Biochemist: The target is the ribosomal processing cysteine protease Prp from Aerococcaceae.

Target sequence: MIKIKGQVDTKGAIRQLELSGHAGAGEYGEDIVCAAVSSQVISVENSLERLVGLPYDVQVDEVAGGYLKLTVPACSNKQQEHDAQVLLRHLVYALEVLADNYPEFIHLKINQAK

Starting nanobody, numbered sequentially along the chain: QVQLQESGGGLVQAGGSLRLSCAASGRGFSRYAVGWFRQAPGKEREFVAAISSDGDSTKYVDSVKGRFTISRDNSKNTVYLEMNSLKPEDTAVYYCGASLFFSEYEIPEELVDYWGQGTQVTVSS

Modelled complex:
Amino acid sequence: MIKIKGQVDTKGAIRQLELSGHAGAGEYGEDIVCAAVSSQVISVENSLERLVGLPYDVQVDEVAGGYLKLTVPACSNKQQEHDAQVLLRHLVYALEVLADNYPEFIHLKINQAK
Amino acid sequence: QVQLQESGGGLVQAGGSLRLSCAASGRGFSRYAVGWFRQAPGKEREFVAAISSDGDSTKYVDSVKGRFTISRDNSKNTVYLEMNSLKPEDTAVYYCGASLFFSEYEIPEELVDYWGQGTQVTVSS
């Protein structure tokens, strides 16, 4: 199972997306699900870089595998902040569709700030 | 994808009580935070109360604290607003709104993904 946790700040802005778990090799349909999730994440990472020009941090656990943490800090440039949030909201909505279509393989939760 | 319908509005005397329901249809409602909003005649719609998707966190505007209680039952896809000690100034159309993105202070209207149709609450003196 792929567990996806989104974090929003006190203003409702998306600051972090954490993906964990293994789409294990050998189970029918898991490779397709992993590919769909990966393609959405990669697309948004590339767009944050190429279209927005915003610095972001990506943490990957290559030793344990099946872990990615995307962190996007607040930007003082209002246009860059807006554009980044549109892309991140798009990513969350796309992942919601995948979780609805593959509930045995994807669990999505959005955590609200305290 | 998510459709919301409010019910439970009506006419009540000052000091009375009402319970509003926000019933959802569609997939994935348990992922949504839900807010109640109200709009009095000639005024802007304002935030009233919100509840997190798992039901563990709530927020109220100061004018309703201690009088209103928000709750949810995810097995019934329903959010409730218990309104006690009602005052004439509580008279408004009450809307529920669902958002994937929610802060503990308020749900900004621009972050509401789905709105209900509204239910009228009238508090007579």

Structural biologist: All structures and binding outcomes here are computed predictions, not measurements.

Biochemist: How does Glu104Ile in the nanobody look for binding?

Structural biologist: Promising: predicted binding improves, making this the current lead. Glu104 in CDR3 only grazes target Ala113 and Lys114, and isoleucine makes no lasting contact, though nanobody Glu106 now rests against target Lys11. The contacts offer no clear explanation.

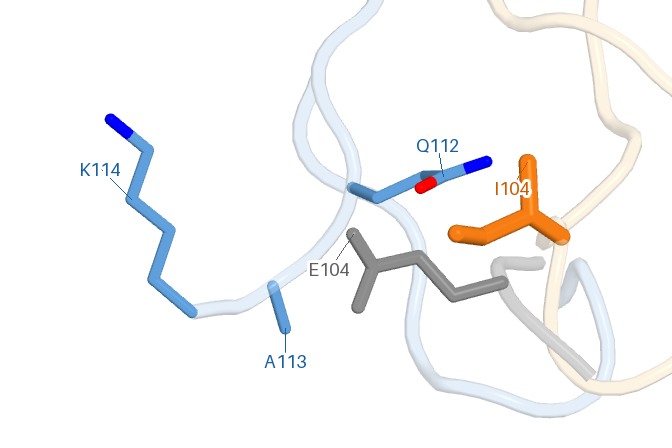
Glu104Ile, with the old side chain gray, the new one orange, and target Gln112, Ala113 and Lys114 blue. The close-ups each come from a single predicted structure, whose polar contacts are dashed; the description keeps to bonds found in a majority of the models.

Biochemist: Does Arg31Lys make a better or a worse binder?

Structural biologist: A far worse one, by prediction. Arg31 in CDR1 forms salt bridges with target Glu96 and Asp100 and lies against Leu108. With lysine, no reliable binding pose emerges. Charge alone seems insufficient, perhaps because arginine's broad guanidinium group can span both acids.

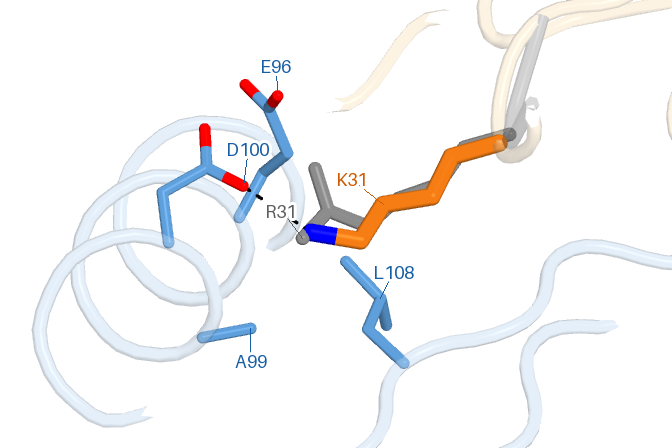
Arg31Lys beside target Glu96, Asp100 and Leu108.

Biochemist: Would Arg31Lys + Tyr32His + Ser103Thr bind better or worse than the current lead?

Structural biologist: Far worse, as modelled, with no dependable pose. Besides disturbing Arg31, it replaces Tyr32, which hydrogen-bonds to target Glu96, and CDR3's Ser103, which hydrogen-bonds to the target's Thr10 backbone. Arg31Lys alone could account for the drop.

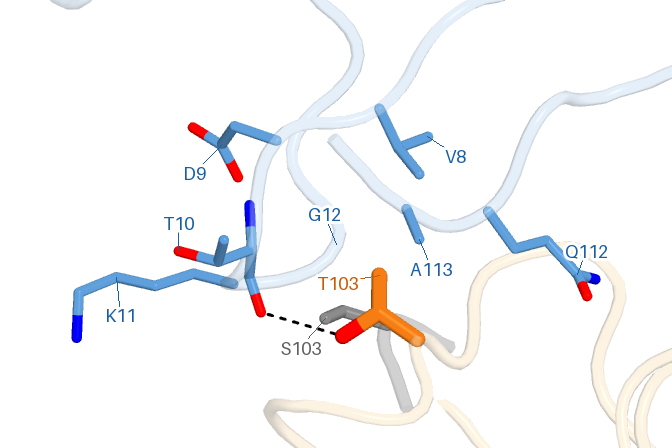
Ser103Thr near target Thr10, Lys11 and Gly12.

Biochemist: How does Phe102Met + Asp113Glu change affinity?

Structural biologist: Predicted affinity stays about the same, so neither substitution is kept. In CDR3, methionine skims target Gln112 as phenylalanine does, and the longer acid retains the hydrogen bond to target Tyr93. Nanobody Glu106 loses touch with target Lys11.

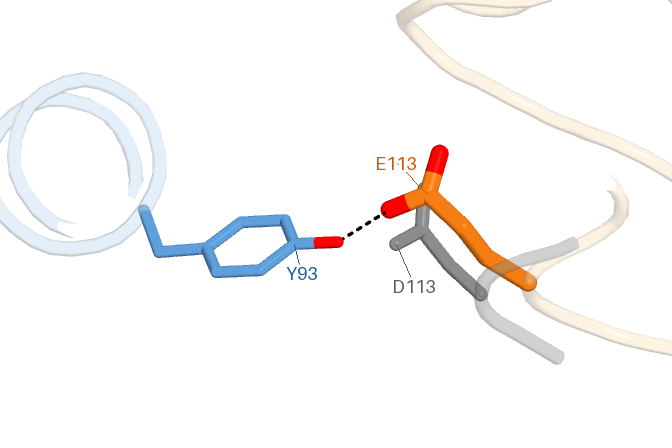
Asp113Glu beside target Tyr93.

Biochemist: Rate Arg27Tyr + Arg31Asn + Phe101Ile: helps, hurts or neutral?

Structural biologist: It hurts predicted binding badly, leaving the pose uncertain. In the current lead, both CDR1 arginines engage target Asp100, while Phe101 in CDR3 nestles among target Ile14, Arg89, Val92 and Tyr93. Losing either the positive charges or that ring could be responsible.

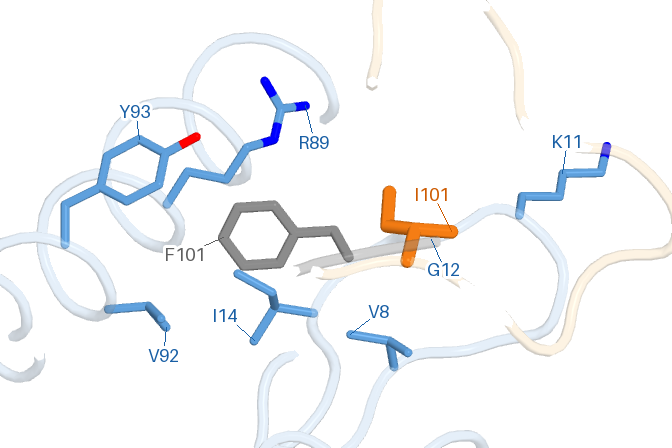
Phe101Ile, overlaid on the earlier design's pose, among target Ile14, Arg89, Val92 and Tyr93.

Biochemist: What's the verdict on Leu100His + Phe101Tyr + Glu106Gly?

Structural biologist: Unfavorable: much weaker predicted binding, and no trustworthy pose. Nanobody Leu100 and Phe101 both lean on target Tyr93, and added polarity may suit that largely hydrophobic patch poorly. Glycine also removes the side chain touching target Lys11, so the cause is unresolved.

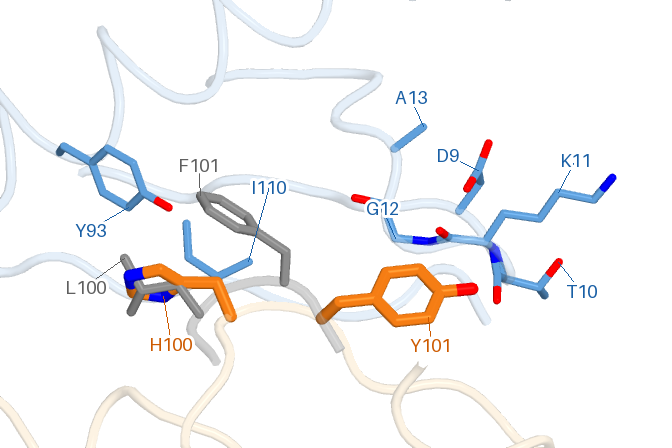
Leu100His + Phe101Tyr, overlaid on the earlier design's pose, near target Gly12, Tyr93 and Ile110.

Biochemist: How does Arg27Asn + Glu106Leu look?

Structural biologist: Poor; modelled binding deteriorates. Arg27 hydrogen-bonds to the target's Asp100 backbone, whereas the shorter asparagine scarcely reaches that residue. Leucine still touches target Lys11 but offers it no opposite charge. Either substitution could contribute.

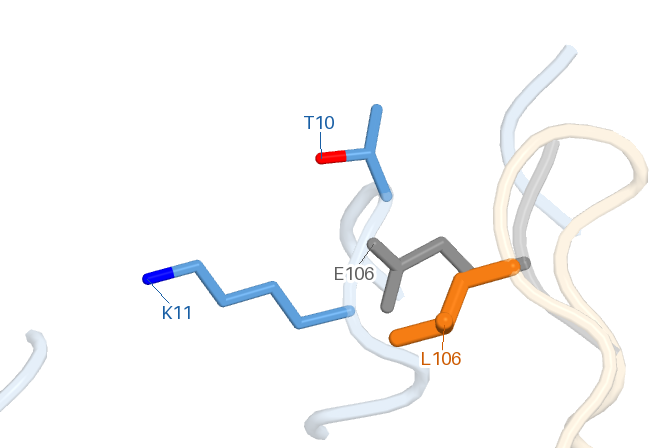
Glu106Leu beside target Thr10 and Lys11.

Biochemist: Is Phe101Trp + Leu111Phe a better or a worse binder?

Structural biologist: It is predicted to be far worse and cannot be placed reliably. Both CDR3 side chains grow, 101 in its hydrophobic pocket and 111 where leucine meets target Gly12. Crowding at either site is plausible.

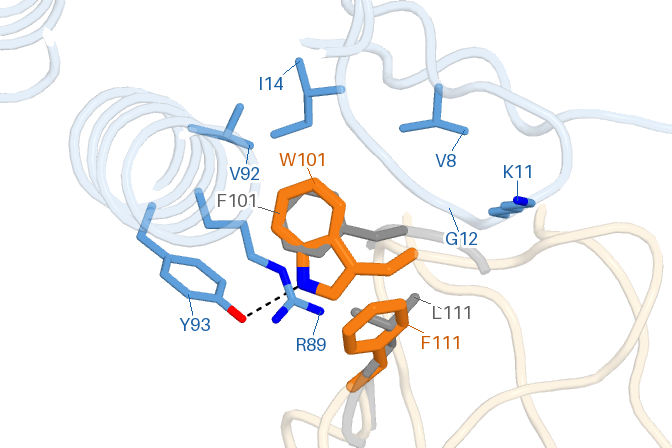
Phe101Trp + Leu111Phe near target Gly12, Ile14, Arg89 and Tyr93.

Biochemist: Would Phe102Met + Ser103Thr bind better or worse than the current lead?

Structural biologist: Better, by prediction, and both are carried forward. Met102 settles against target Gln112 and forms a backbone-to-backbone hydrogen bond with Ala113. Thr103 trades serine's bond to target Thr10 for contact with Lys11. Nanobody Phe101 also reaches target Val8 and Ile110, and nanobody Lys59 bonds to the target's Lys114 backbone, although the nanobody's Tyr105 and Glu106 lose contacts. The loop seems to seat more snugly, but neither substitution can be credited alone.

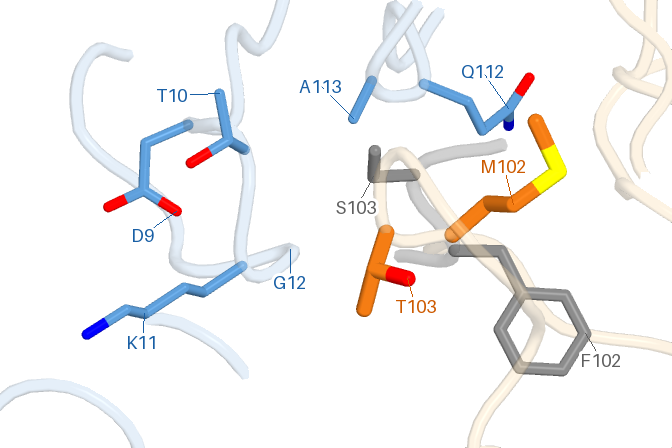
Phe102Met + Ser103Thr near target Thr10, Lys11, Gln112 and Ala113.

Biochemist: How does Ile104Glu + Leu111Asp + Asp113Glu change affinity?

Structural biologist: It raises predicted affinity and becomes the current lead. Asp111 forms a salt bridge with target Arg89, which leucine only brushes. Position 104, glutamate again, keeps the backbone bond that isoleucine by now makes with target Thr10. There are apparent costs: Glu113 loses the hydrogen bond to target Tyr93 and approaches the target's like-charged Glu96, which loses its bridge to nanobody Arg31. The new salt bridge may outweigh these.

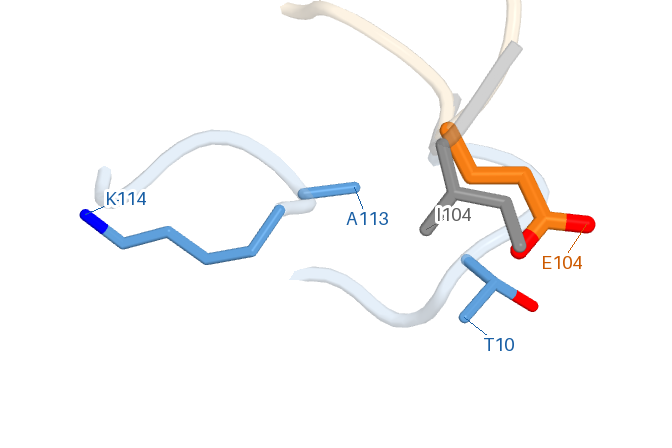
Ile104Glu beside target Thr10, Ala113 and Lys114.

Biochemist: Does Asp111Leu help, hurt or do nothing?

Structural biologist: It hurts predicted binding greatly. Leucine touches target Arg89 but cannot pair with its charge. This lone reversal isolates Asp111 and suggests that its salt bridge matters a great deal.

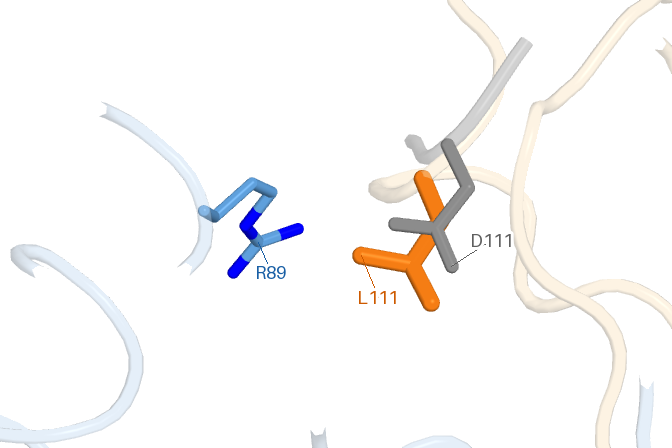
Asp111Leu beside target Arg89.

Biochemist: What's the verdict on Ile107Val?

Structural biologist: Unfavorable: weaker computed binding. Neither side chain at this CDR3 position touches the target consistently, so the contacts do not explain it.

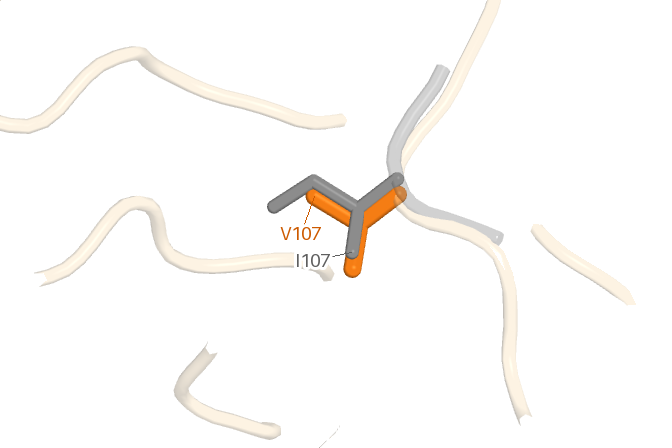
Ile107Val, with no target residue near enough to draw.

Biochemist: How does Arg31Val + Asp111Gly look?

Structural biologist: Very poor; predicted binding falls steeply, with no settled pose. Neither replacement can maintain its position's salt bridge, to target Asp100 and Arg89 respectively. That fits the single substitutions at both sites.

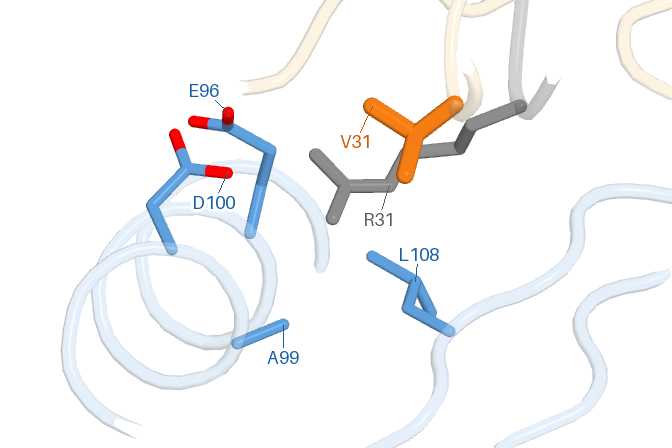
Arg31Val near target Glu96, Asp100 and Leu108.

Biochemist: Does Ser99Asn + Tyr114Leu make a better or a worse binder?

Structural biologist: A far worse one in the model, without a reliable pose. In CDR3, Ser99 only grazes target Gln112, and Tyr114 skims target Glu96 and Asp100. Such faint contacts explain little; these residues may support the loop's shape.

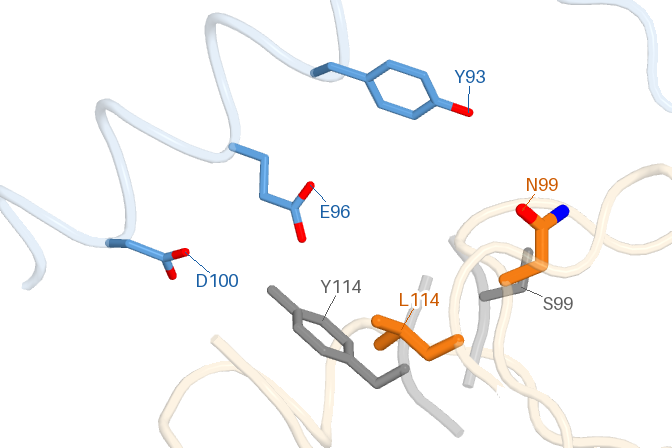
Ser99Asn + Tyr114Leu near target Tyr93, Glu96 and Asp100.

Biochemist: Would Thr103Tyr + Glu104Tyr + Glu113Asp bind better or worse than the current lead?

Structural biologist: Far worse, as computed. Tyr103 spreads across target Thr10, Lys11 and Gly12, Asp113 regains its hydrogen bond to target Tyr93, and nanobody Arg31 again bridges to target Glu96. But Tyr104 loses the backbone bond to target Thr10, nanobody Ala33 and Ser53 lose contacts with target Gln112, and nanobody Lys59 loses its bond to target Lys114. The bulky rings may shift the binder.

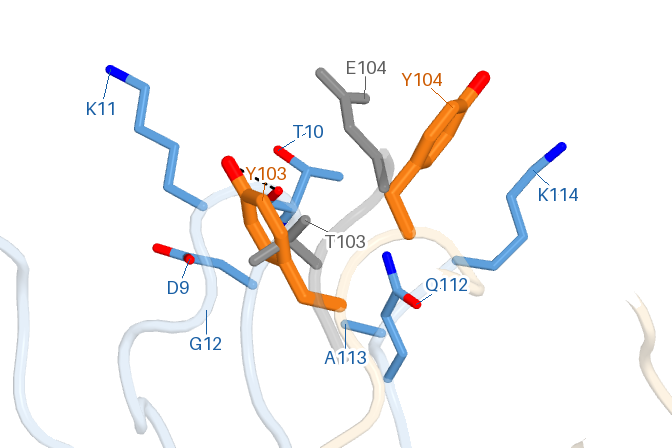
Thr103Tyr + Glu104Tyr near target Thr10, Lys11, Gly12 and Gln112.

Biochemist: What does Arg27Gln + Ser52Asn + Leu100Val do to affinity?

Structural biologist: It lowers expected affinity sharply, and placement becomes uncertain. In the current lead, Arg27 rests on target Pro103, and CDR2's Ser52 brushes target Gln112. Leu100 contacts target Tyr93, Glu96 and Ile110, with a backbone hydrogen bond to Gln112. Valine may be too short there, though its effect is not isolated.

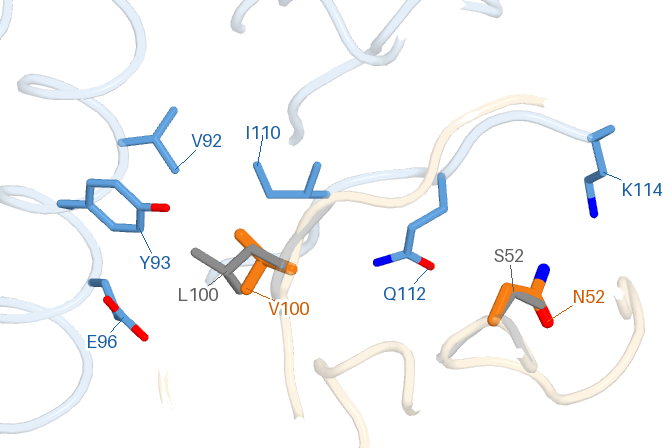
Ser52Asn + Leu100Val, overlaid on the earlier design's pose, near target Tyr93, Glu96, Ile110 and Gln112.

Biochemist: Rate Ser57Ala + Asp111Asn: helps, hurts or neutral?

Structural biologist: It hurts modelled binding severely. Ala57 in CDR2 meets target Lys114 more fully than serine does, but Asn111 offers target Arg89 a hydrogen bond in place of a salt bridge. Nanobody Leu100, Phe101 and Met102 each lose a contact too. Taken with Asp111Leu, this suggests that the charge matters.

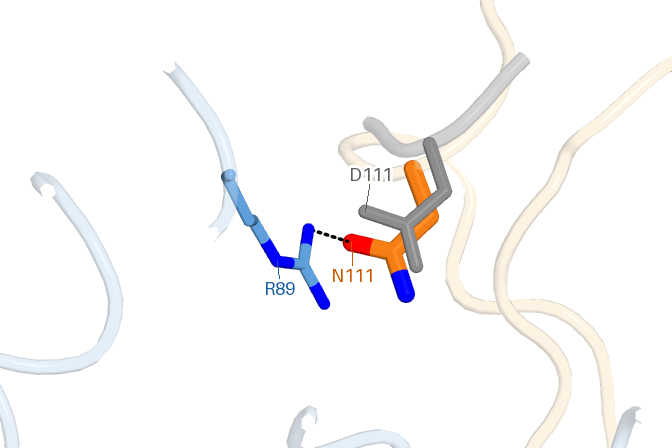
Asp111Asn beside target Arg89.

Biochemist: What's the verdict on Ser53His + Met102Phe?

Structural biologist: Unfavorable: far weaker predicted binding, with no credible pose. Ser53 in CDR2 hydrogen-bonds to target Gln112, and Met102 lies against that same residue. Rings may crowd this spot, although earlier leads accommodate Phe102.

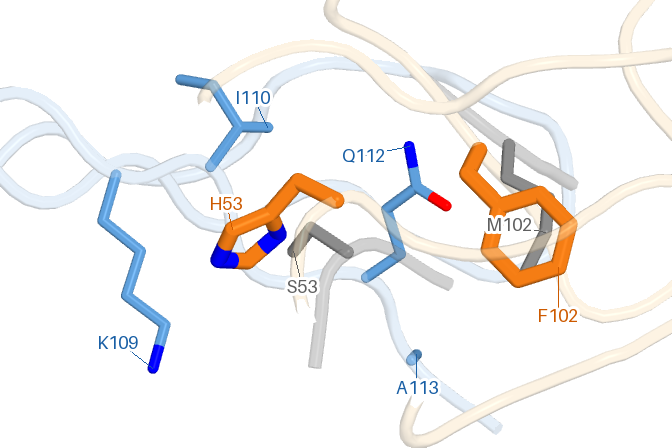
Ser53His + Met102Phe near target Ile110, Gln112 and Ala113.

Biochemist: How does Asp54Glu + Phe101Leu look?

Structural biologist: Very poor; computed binding deteriorates greatly. CDR2 gains salt bridges, from Glu54 to target Lys109 and from Asp56 to target Lys114. Yet Leu101 keeps only target Ile14 and Arg89, losing Val8, Val92, Tyr93 and Ile110. The new charge pairs probably cannot make up for an underfilled pocket.

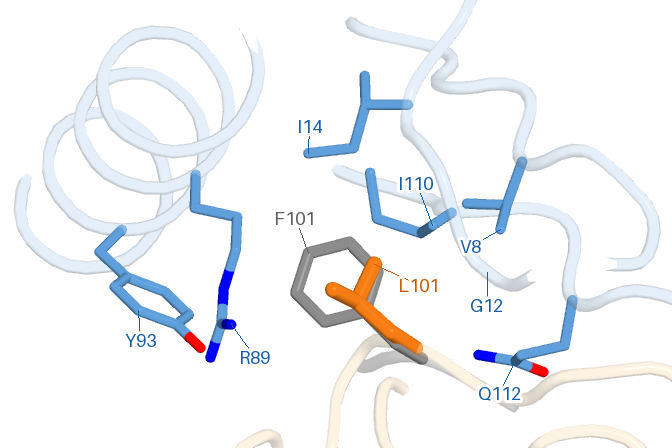
Phe101Leu among target Val8, Ile14, Arg89, Tyr93 and Ile110.

Biochemist: Which design is best overall?

Structural biologist: The current lead, predicted to bind far better than the start, with a confidently modelled interface. It carries Phe102Met + Ser103Thr + Leu111Asp + Asp113Glu, and position 104 is back to glutamate.

Its sequence is: QVQLQESGGGLVQAGGSLRLSCAASGRGFSRYAVGWFRQAPGKEREFVAAISSDGDSTKYVDSVKGRFTISRDNSKNTVYLEMNSLKPEDTAVYYCGASLFMTEYEIPEEDVEYWGQGTQVTVSS

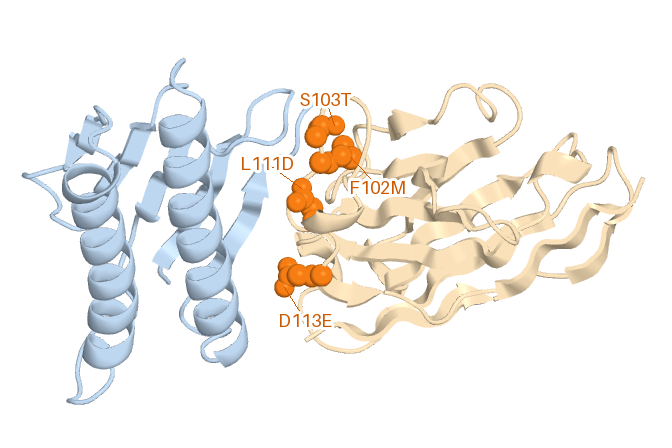
The final complex, with the target pale blue, the nanobody pale orange, and side chains that differ from the start as orange spheres.

Biochemist: What does this target want from a binder?

Structural biologist: The predictions favor a hydrophobic center flanked by charge pairs. Binder Phe101 fills the pocket formed by target Val8, Ile14, Arg89, Val92, Tyr93 and Ile110, with binder Leu100 alongside. The clearest evidence, from single substitutions, supports arginine at 31, facing target Asp100, and aspartate at 111, facing target Arg89.

Around these, the favored design has Tyr32 bonding to target Glu96, Ser53 and Met102 holding target Gln112 and Ala113, and Thr103 and the backbone of 104 meeting target Lys11 and Thr10.

The predictions argue against lysine at 31, an uncharged residue at 111 in this design, and shortening Ile107 to valine. More tentatively, since those substitutions come in groups, they discourage resizing or adding polarity at 100 and 101, and placing rings at 53, 103 and 104.